Designing an antibody Fv against an archaeal DUF2283 protein

The target is a DUF2283 domain-containing protein from Archaea.

Target sequence: MEATVENVDKLDVAYDKQRDVLYISFGEPREADESKLTENDIVVRYRHGKVVGLTIISFSKRLPPEH

The binder is an antibody Fv with a heavy chain (HC) and a light chain (LC), and it starts as: VH: QVQLVQSGAEVKKPGSSVKVSCKASGGNFRSYAIGWVRQAPGQGLEWVGSVLPAVDLTNYARKFQGRVTITADKSSNIAYMELTSLRFEDTAVYYCARKFEEEEEEEDGYYYKRKEVWGQGTTVTVSS VL: QSALTQPPSASGSPGQSVTISCTGTYNDFGRYNTVSWYQQHAGKVPKLMIFEASERASGVPDRFSGSKSGNTASLTVSGLQAEDEADYYCSSSNAFNEAPVFGGGTKLTVL

Backbone model:
């Protein structure tokens, strides 16, 4: 799979605690016109064929447990 | 050609449940969220909730949390909205909708234009 | 959350311009939210007119324009025509989860 990602050095992050979903935006948050599930339950959000963000489902369960 | 076709009108008693279907044709069912909006007689638009079929990620308006369930059947390309514990004020037309963008050629170049497709609406009447 | 505030009605004569306002809270118009405008003729399904505050949807004439400043979005209809008589709704939607909140609607009358 090949995708164009812009603004990788400028992240904006929002966490939805009720749904346990982490949203990552590359640059200013933009609405997606297409979303695709990758393996490991990470959704890639596209706009006009470019990656604009990620939606990470079950985020807290991906964190390693502490001691 | 993207189309959304909804199930027919329903008459229900208070306290019962209704399940409205929304069959999508054309486009990629899994990749675009399907939203549900209702409109009571003589009233404005009110968002109920949505589902992103690719991952079954739902989002419900706070007013409906606990009473609404929105699902998507990816094998049939049908989304469902079920509303329980019906009240008289739930009488409304229920619409499903989805948005997408298509590239369109115009005189001075190509532009992405937003399109929204709305189902025809499903009238739900709650009466005793 | 709260509904967005719109005037209940607006009017204008053919050929004039009318602006409909839509006011929300800081969260309704923050960096994570985008604004849309819908037109609905009596008995018809809503039609998207403006998205991302100022972009026209497919097939929408350029006499419809939108803008946003602070906690207020505006829809301007120039060159008013009889067919523009309809209800107009604004909405604010979170760009991440697309959870719109609608305004109460404005009935536009063409005199």
């Amino acid at each position: 799979m090949e995708a164009t990602v812009e603004n990788v050095d400028k992240l904006d992050v929002a966490y939805d605690k009720q749904r346990d979903v982490l949203y990552i935006s590359f640059g200013e948050p933009r609405e997606a016109d297409e979303s695709k599930l990758t393996e490991n339950d990470i959704v890639v959000r596209y706009r006009h064929g470019k990656v604009v963000g990620l939606t990470i489902i079950s985020f807290s369960k991906r964190l390693p447990p502490e001691h | 050609q993207v189309q959304l076709v909804q199930s027919g009108a329903e008459v229900k008693k208070p306290g019962s449940s209704v399940k409205v279907s929304c069959k999508a044709s054309g486009g990629n069912f899994r990749s675009y969220a399907i939203g549900w909006v209702r409109q009571a007689p003589g009233q404005g638009l009110e968002w109920v909730g949505s589902v992103l079929p690719a991952v079954d990620l739902t989002n419900y308006a706070r007013k409906f949390q606990g009473r609404v369930t929105i699902t998507a059947d990816k094998s049939s390309n049908i989304a469902y909205m079920e509303l329980t514990s019906l009240r008289f004020e739930d009488t409304a037309v229920y619409y499903c909708a989805r948005k997408f963008e298509e590239e369109e050629e115009e005189e001075d170049g190509y532009y992405y234009k937003r399109k929204e497709v709305w189902g025809q609406g499903t009238t739900v009447t709650v009466s005793s | 959350q709260s509904a967005l505030t719109q005037p209940p009605s607006a009017s204008g004569s053919p050929g004039q311009s009318v602006t409909i306002s839509c006011t929300g809270t800081y969260n309704d118009f923050g960096r994570y939210n985008t604004v849309s405008w819908y037109q609905q003729h009596a008995g018809k399904v809503p039609k998207l007119m403006i998205f991302e505050a100022s972009e026209r949807a497919s097939g929408v004439p350029d006499r419809f324009s939108g803008s946003k400043s602070g906690n207020t979005a505006s829809l301007t209809v120039s060159g008013l025509q009889a067919e523009d008589e309809a209800d107009y709704y604004c909405s604010s939607s979170n760009a991440f989860n697309e959870a719109p909140v609608f305004g109460g609607g404005t009935k536009l009358t063409v005199l």

The site spans several strands and nearby loops. It includes a charged stretch from Glu28 to Glu34 with Pro29 inside it, further polar residues such as Asp12, Arg19, Ser35, Arg47 and His48, and a hydrophobic patch of Leu37, Val43 and Ile57.

Binder residues are marked HC or LC, and unmarked residues belong to the target. Numbering runs sequentially along each chain and follows no antibody scheme. All structures and binding effects here come from computation, not from measurement. Each mutant is compared with the baseline, the best design up to that point.

Q: What does HC N59D + HC E101P + LC F96L do to the starting design?

A: It is predicted to improve binding, and all three swaps enter the baseline. HC Asp59 forms a salt bridge with Arg19 where asparagine made a hydrogen bond. HC Pro101 still lies against Asp33 but removes a negative charge from beside it, giving up a salt bridge to Arg47 and a hydrogen bond to His48. LC Leu96 touches only Tyr23, whereas phenylalanine also reached Ala14, Ser25, Pro29 and Arg45. Relief of charge repulsion may contribute, but no single swap can be credited.

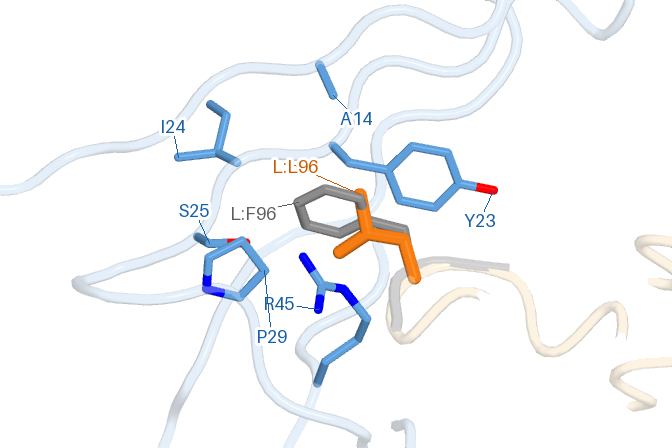
LC F96L near Ala14, Tyr23, Ser25, Pro29 and Arg45, with the old side chain in gray, the new one in orange and target residues in blue. The close-ups each come from a single predicted structure, whose polar contacts are dashed; the text counts only contacts that most of the models share.

Q: How does HC Y32H compare with this baseline?

A: Predicted binding is about the same, so the swap is not kept. In CDR-H1, HC Tyr32 rests against Asp33 and Glu34, while histidine reaches only Glu34. Nearby, HC Ala54 gains a contact with Leu37 and HC Leu52 loses one with Ser35, so small gains and losses may cancel.

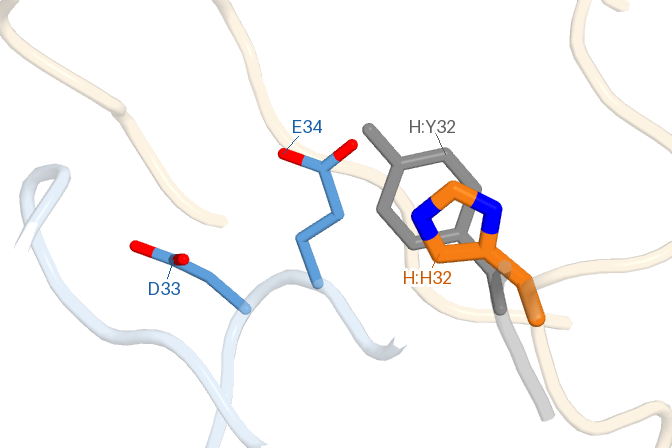
HC Y32H beside Asp33 and Glu34.

Q: What happens with HC F100R + LC R31H + LC Y32K?

A: Predicted affinity is lower, and the baseline stands. LC Arg31 forms salt bridges with Asp12 and Glu28, LC Tyr32 hydrogen-bonds to Asp12 and covers Ala14 and Pro29, and HC Phe100 only grazes Asp33. The mutant cannot be placed reliably on the target, so its contacts are unknown. Disrupting the CDR-L1 contacts is a plausible cause, though the three swaps cannot be separated.

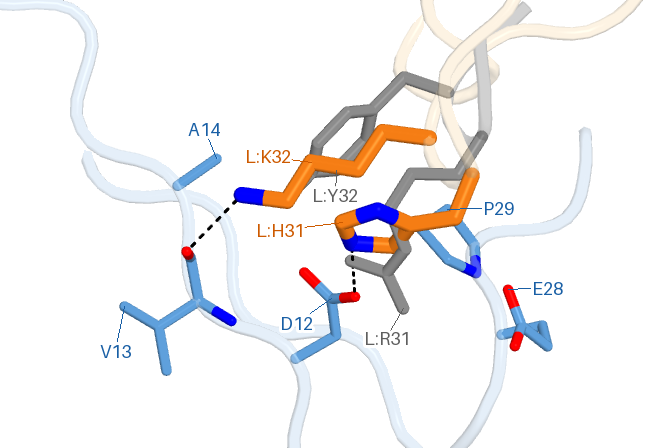
LC R31H + LC Y32K with Asp12, Ala14, Glu28 and Pro29.

Q: What is the effect of shortening an acidic side chain with LC E52D?

A: Predicted affinity hardly moves, and LC Glu52 stays. Glutamate pairs with both Arg30 and Arg47, whereas aspartate pairs only with Arg47. Both sit near the like charge of Glu31. The result suggests that the bridge to Arg30 adds little.

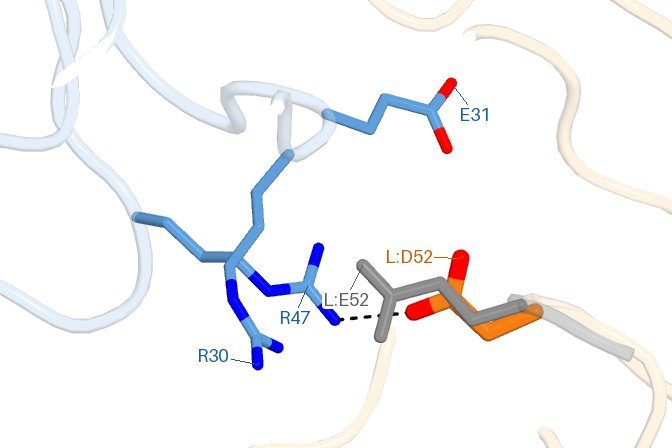
LC E52D among Arg30, Glu31 and Arg47.

Q: How does LC A95I fare?

A: Predicted binding is stronger, and the swap joins the baseline. Alanine at this CDR-L3 position touches Arg30 and Glu31, and isoleucine extends the contact to Pro29. The branched hydrocarbon probably fits well against the proline ring and the nonpolar parts of its neighbors. LC Glu52 loses its bridge to Arg30, again suggesting that this pair is dispensable.

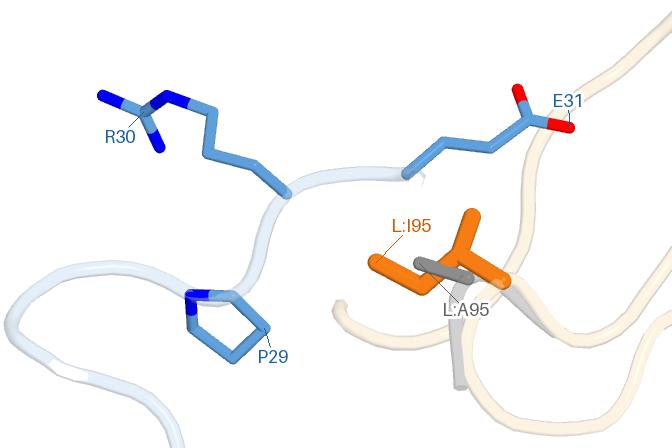
LC A95I against Pro29, Arg30 and Glu31.

Q: What does HC D59N, which restores the starting residue, do?

A: It is predicted to improve binding and is carried forward. In the current baseline HC Asp59 lies against Arg19 without its earlier salt bridge, and asparagine makes the same contact. The contacts therefore do not explain the gain, although a neutral amide may be easier to bury than an unpaired charge. A swap that arrives in a successful group can still be worth testing alone.

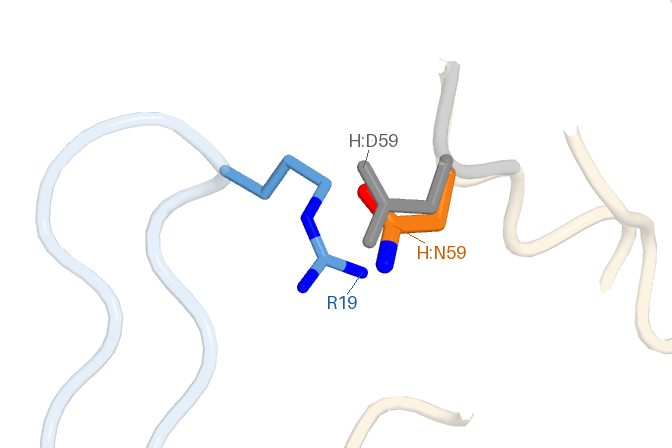
HC D59N next to Arg19.

Q: What follows from the charge reversal LC R31D?

A: Predicted binding is weaker, so the mutant is dropped. LC Arg31 bridges to Asp12 and Glu28 and rests on Pro29. Aspartate loses both bridges and only brushes Pro29. A short, negative side chain seems poorly suited to a spot flanked by target acids.

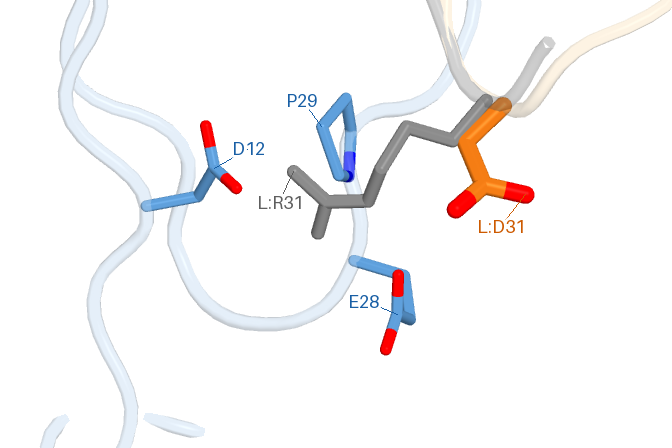
LC R31D with Asp12, Glu28 and Pro29.

Q: How does LC I95D compare with the baseline?

A: Predicted affinity is far lower, and LC Ile95 stays. Isoleucine lies along Pro29, Arg30 and Glu31, while the mutant yields no trustworthy bound structure from which to read contacts. Aspartate presumably gives up nonpolar packing and brings a negative charge close to Glu31.

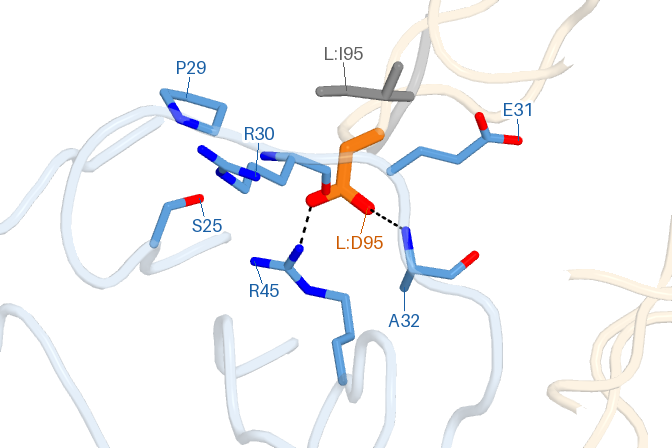
LC I95D with nearby Ser25, Pro29, Arg30, Glu31 and Arg45.

Q: What happens with LC R31K?

A: Predicted binding is essentially unchanged, and the baseline keeps arginine. Lysine retains the salt bridge to Asp12 and the contact with Pro29 but lacks the bridge to Glu28. Taken with the aspartate mutant, this suggests that a positive charge able to reach Asp12 matters more than which basic residue supplies it.

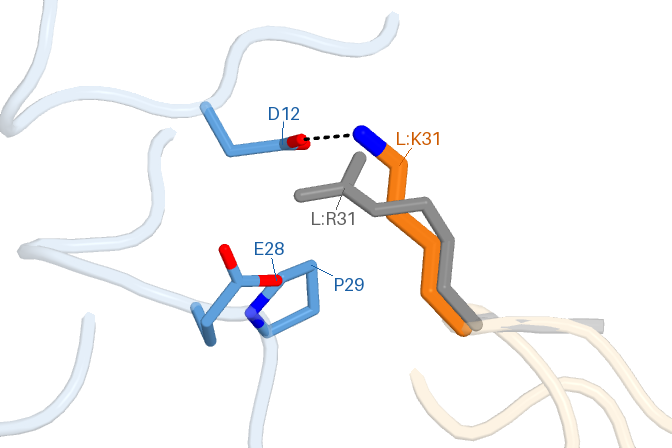
LC R31K near Asp12, Glu28 and Pro29.

Q: What does removing a hydroxyl with HC Y112F do?

A: It makes little difference to predicted affinity and is not adopted. Either ring at this CDR-H3 position sits against His48, so the hydroxyl appears to contribute little.

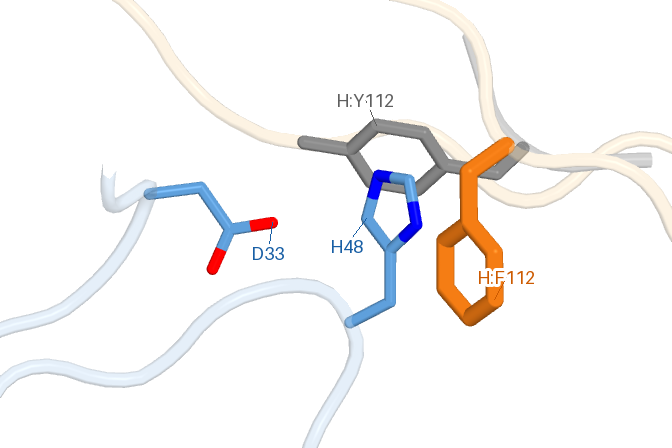
HC Y112F with Asp33 and His48.

Q: How does HC L57F fare?

A: The swap is predicted to impair binding, and leucine stays. In CDR-H2, HC Leu57 touches the target's Ile57. Phenylalanine keeps that contact and adds Arg19 and Val21, so the contacts alone do not account for the loss. A rigid ring may fit this surface less comfortably despite touching more of it.

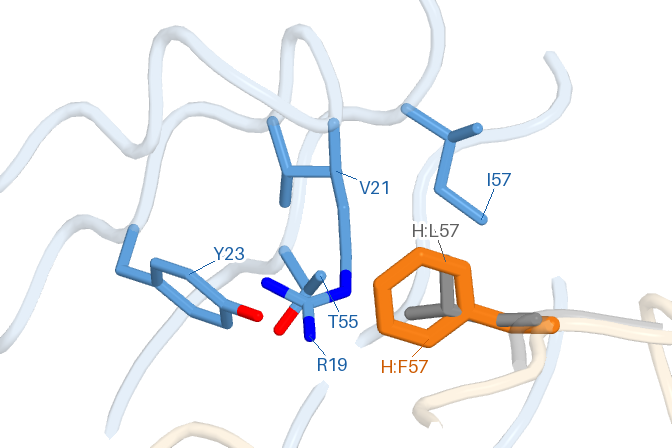
HC L57F among the target's Arg19, Val21, Tyr23 and Ile57.

Q: What is the effect of HC N59W?

A: Predicted affinity is lower, so HC Asn59 remains. Both side chains lie against Arg19, and no change in contacts explains the result. Since asparagine also outperforms aspartate, the position may prefer a residue that is both small and neutral.

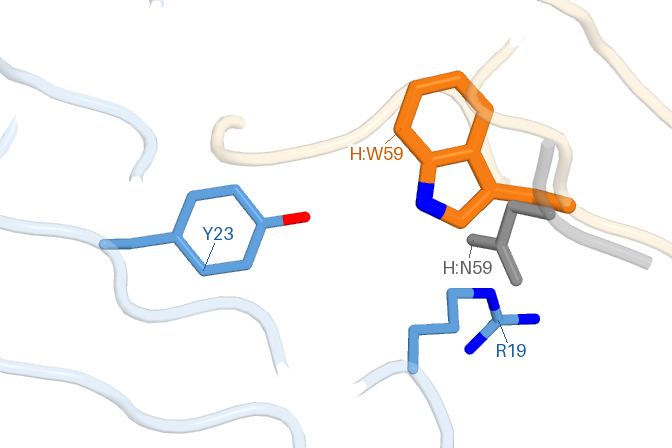
HC N59W beside Arg19 and Tyr23.

Q: What does LC I95Y do?

A: Predicted binding is much weaker, and the swap is discarded. Like isoleucine, tyrosine contacts Pro29, Arg30 and Glu31, and it even adds hydrogen bonds to the backbone of Pro29 and Arg30. Nothing in those contacts explains so large a drop. Across alanine, isoleucine, aspartate and tyrosine, the likeliest reading is that a medium-sized nonpolar side chain fits best and a ring is too bulky.

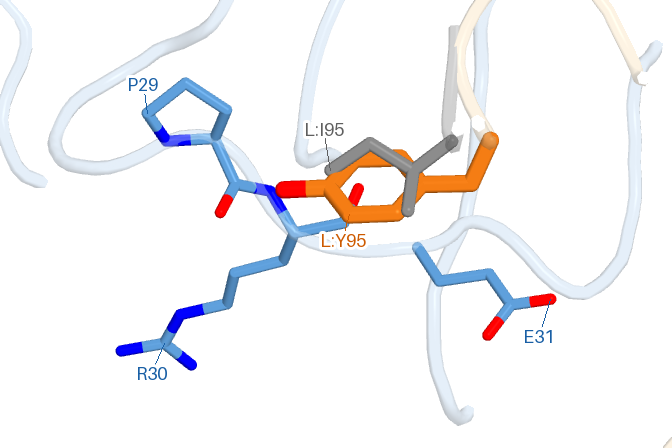
LC I95Y against Pro29, Arg30 and Glu31.

Q: How does HC L57Y compare with the baseline?

A: This mutant has lower predicted affinity, and the baseline holds. Tyrosine leaves the target's Ile57, which leucine touched, to meet Arg19 and Val21 and hydrogen-bond to Tyr23. Both aromatic swaps make new contacts without benefit, which points to a preference for the smaller aliphatic shape.

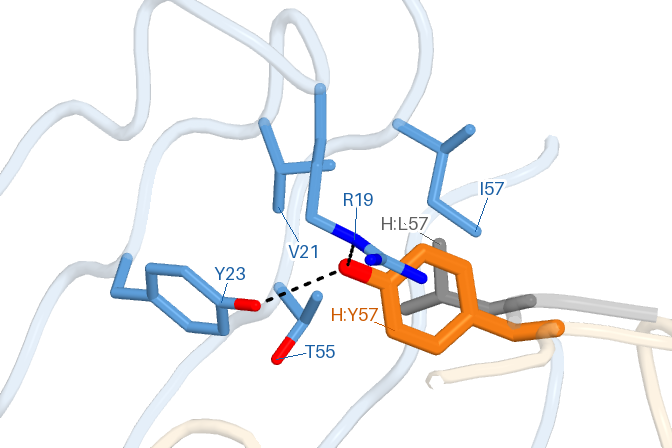
HC L57Y with the target's Arg19, Val21, Tyr23 and Ile57.

Q: What happens with HC Y32K?

A: Predicted affinity is higher, and lysine enters the baseline. Tyrosine rested on Asp33 and Glu34, whereas lysine scarcely reaches Asp33. CDR-H3 contacts shift too: HC Phe100 settles against Glu31 and Asp33 and HC Glu104 comes near the like charge of Asp33, while HC Pro101 leaves Asp33 and HC Tyr112 leaves His48. The lysine forms no salt bridge, so the gain may reflect this repacking or a longer-range attraction to the acidic stretch, which a mostly neutral histidine would not offer.

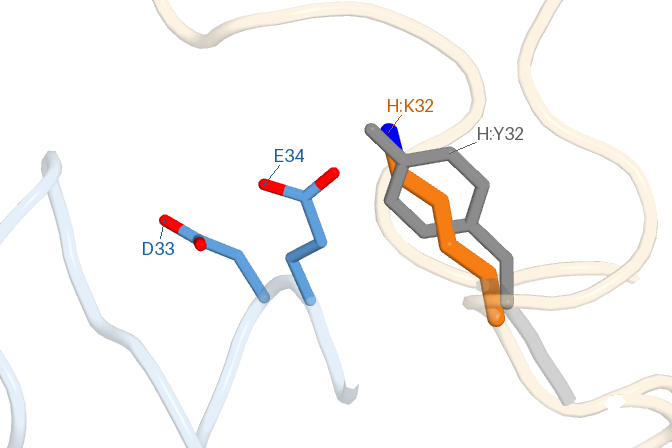
HC Y32K beside Asp33 and Glu34.

Q: What is the effect of HC V55A?

A: It is predicted to improve binding and is kept. Valine contacts Leu37, Val43 and Ile57, while alanine touches only Leu37. Elsewhere, HC Lys32 gains a hydrogen bond to the Asp33 backbone, and HC Tyr112 replaces HC Tyr111 against His48. A smaller side chain may let the heavy chain seat itself better, outweighing the lost hydrophobic contact.

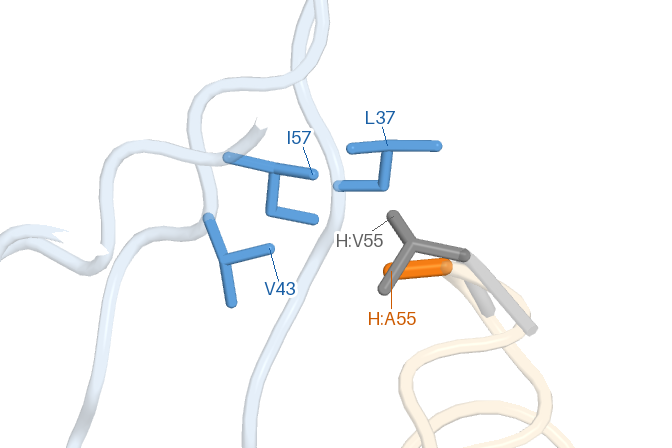
HC V55A facing Leu37, Val43 and Ile57.

Q: How does HC A55F fare?

A: Predicted binding is far weaker, so alanine stays. Phenylalanine reaches Asp41 and Ile57 as well as Leu37, but HC Ser31 loses its hydrogen bonds to the Ser35 backbone and its contact with Glu34. The ring probably levers CDR-H1 away from that strand, in keeping with alanine's advantage over valine.

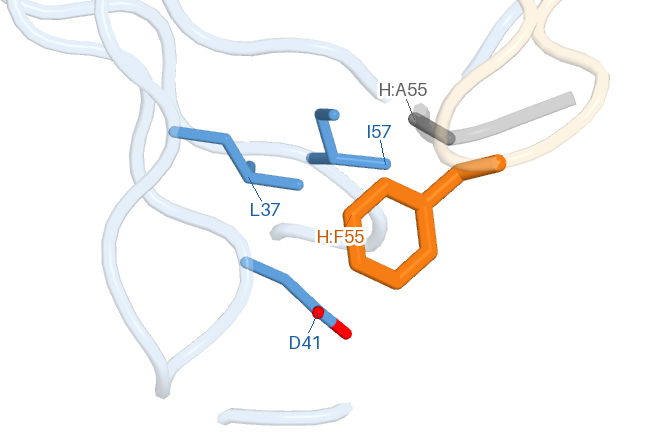
HC A55F near Leu37, Asp41 and Ile57, with the old binder overlaid on the new pose.

The best design overall carries HC Y32K + HC V55A + HC E101P + LC A95I + LC F96L. Its predicted binding is far stronger than that of the starting design, and its interface is modelled with confidence.

Final sequence: VH: QVQLVQSGAEVKKPGSSVKVSCKASGGNFRSKAIGWVRQAPGQGLEWVGSVLPAADLTNYARKFQGRVTITADKSSNIAYMELTSLRFEDTAVYYCARKFPEEEEEEDGYYYKRKEVWGQGTTVTVSS VL: QSALTQPPSASGSPGQSVTISCTGTYNDFGRYNTVSWYQQHAGKVPKLMIFEASERASGVPDRFSGSKSGNTASLTVSGLQAEDEADYYCSSSNILNEAPVFGGGTKLTVL

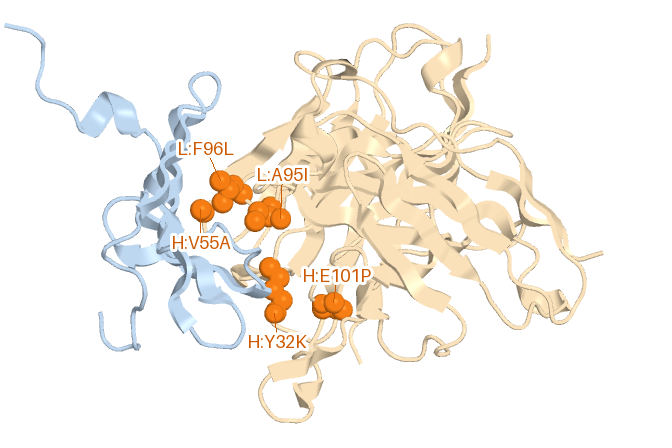
The whole final complex, with the target in pale blue, the binder in pale orange and side chains that differ from the start as orange spheres.

On the light chain, the predictions favor a positive residue at LC 31, either arginine or lysine, facing Asp12, and a medium-sized aliphatic residue at LC 95, with isoleucine covering Pro29 to Glu31. Either acid serves at LC 52 to pair with Arg47. On the heavy chain they favor lysine at HC 32 near Asp33, a small alanine at HC 55 against Leu37, leucine at HC 57 and neutral asparagine at HC 59, with tyrosine or phenylalanine at HC 112. The modelled interface also includes hydrogen bonds from HC Ser31 to Ser35 and from LC Tyr32 to Asp12, plus salt bridges from HC Lys99 and HC Arg114 to Glu31, though none of these binder residues is tested alone.

The predictions disfavor aspartate at LC 31, LC 95 and HC 59, and aromatic rings at HC 55, HC 57, HC 59 and LC 95. Against this target they reward matched charges and side chains sized to their space more than the extra contacts a bulky residue brings.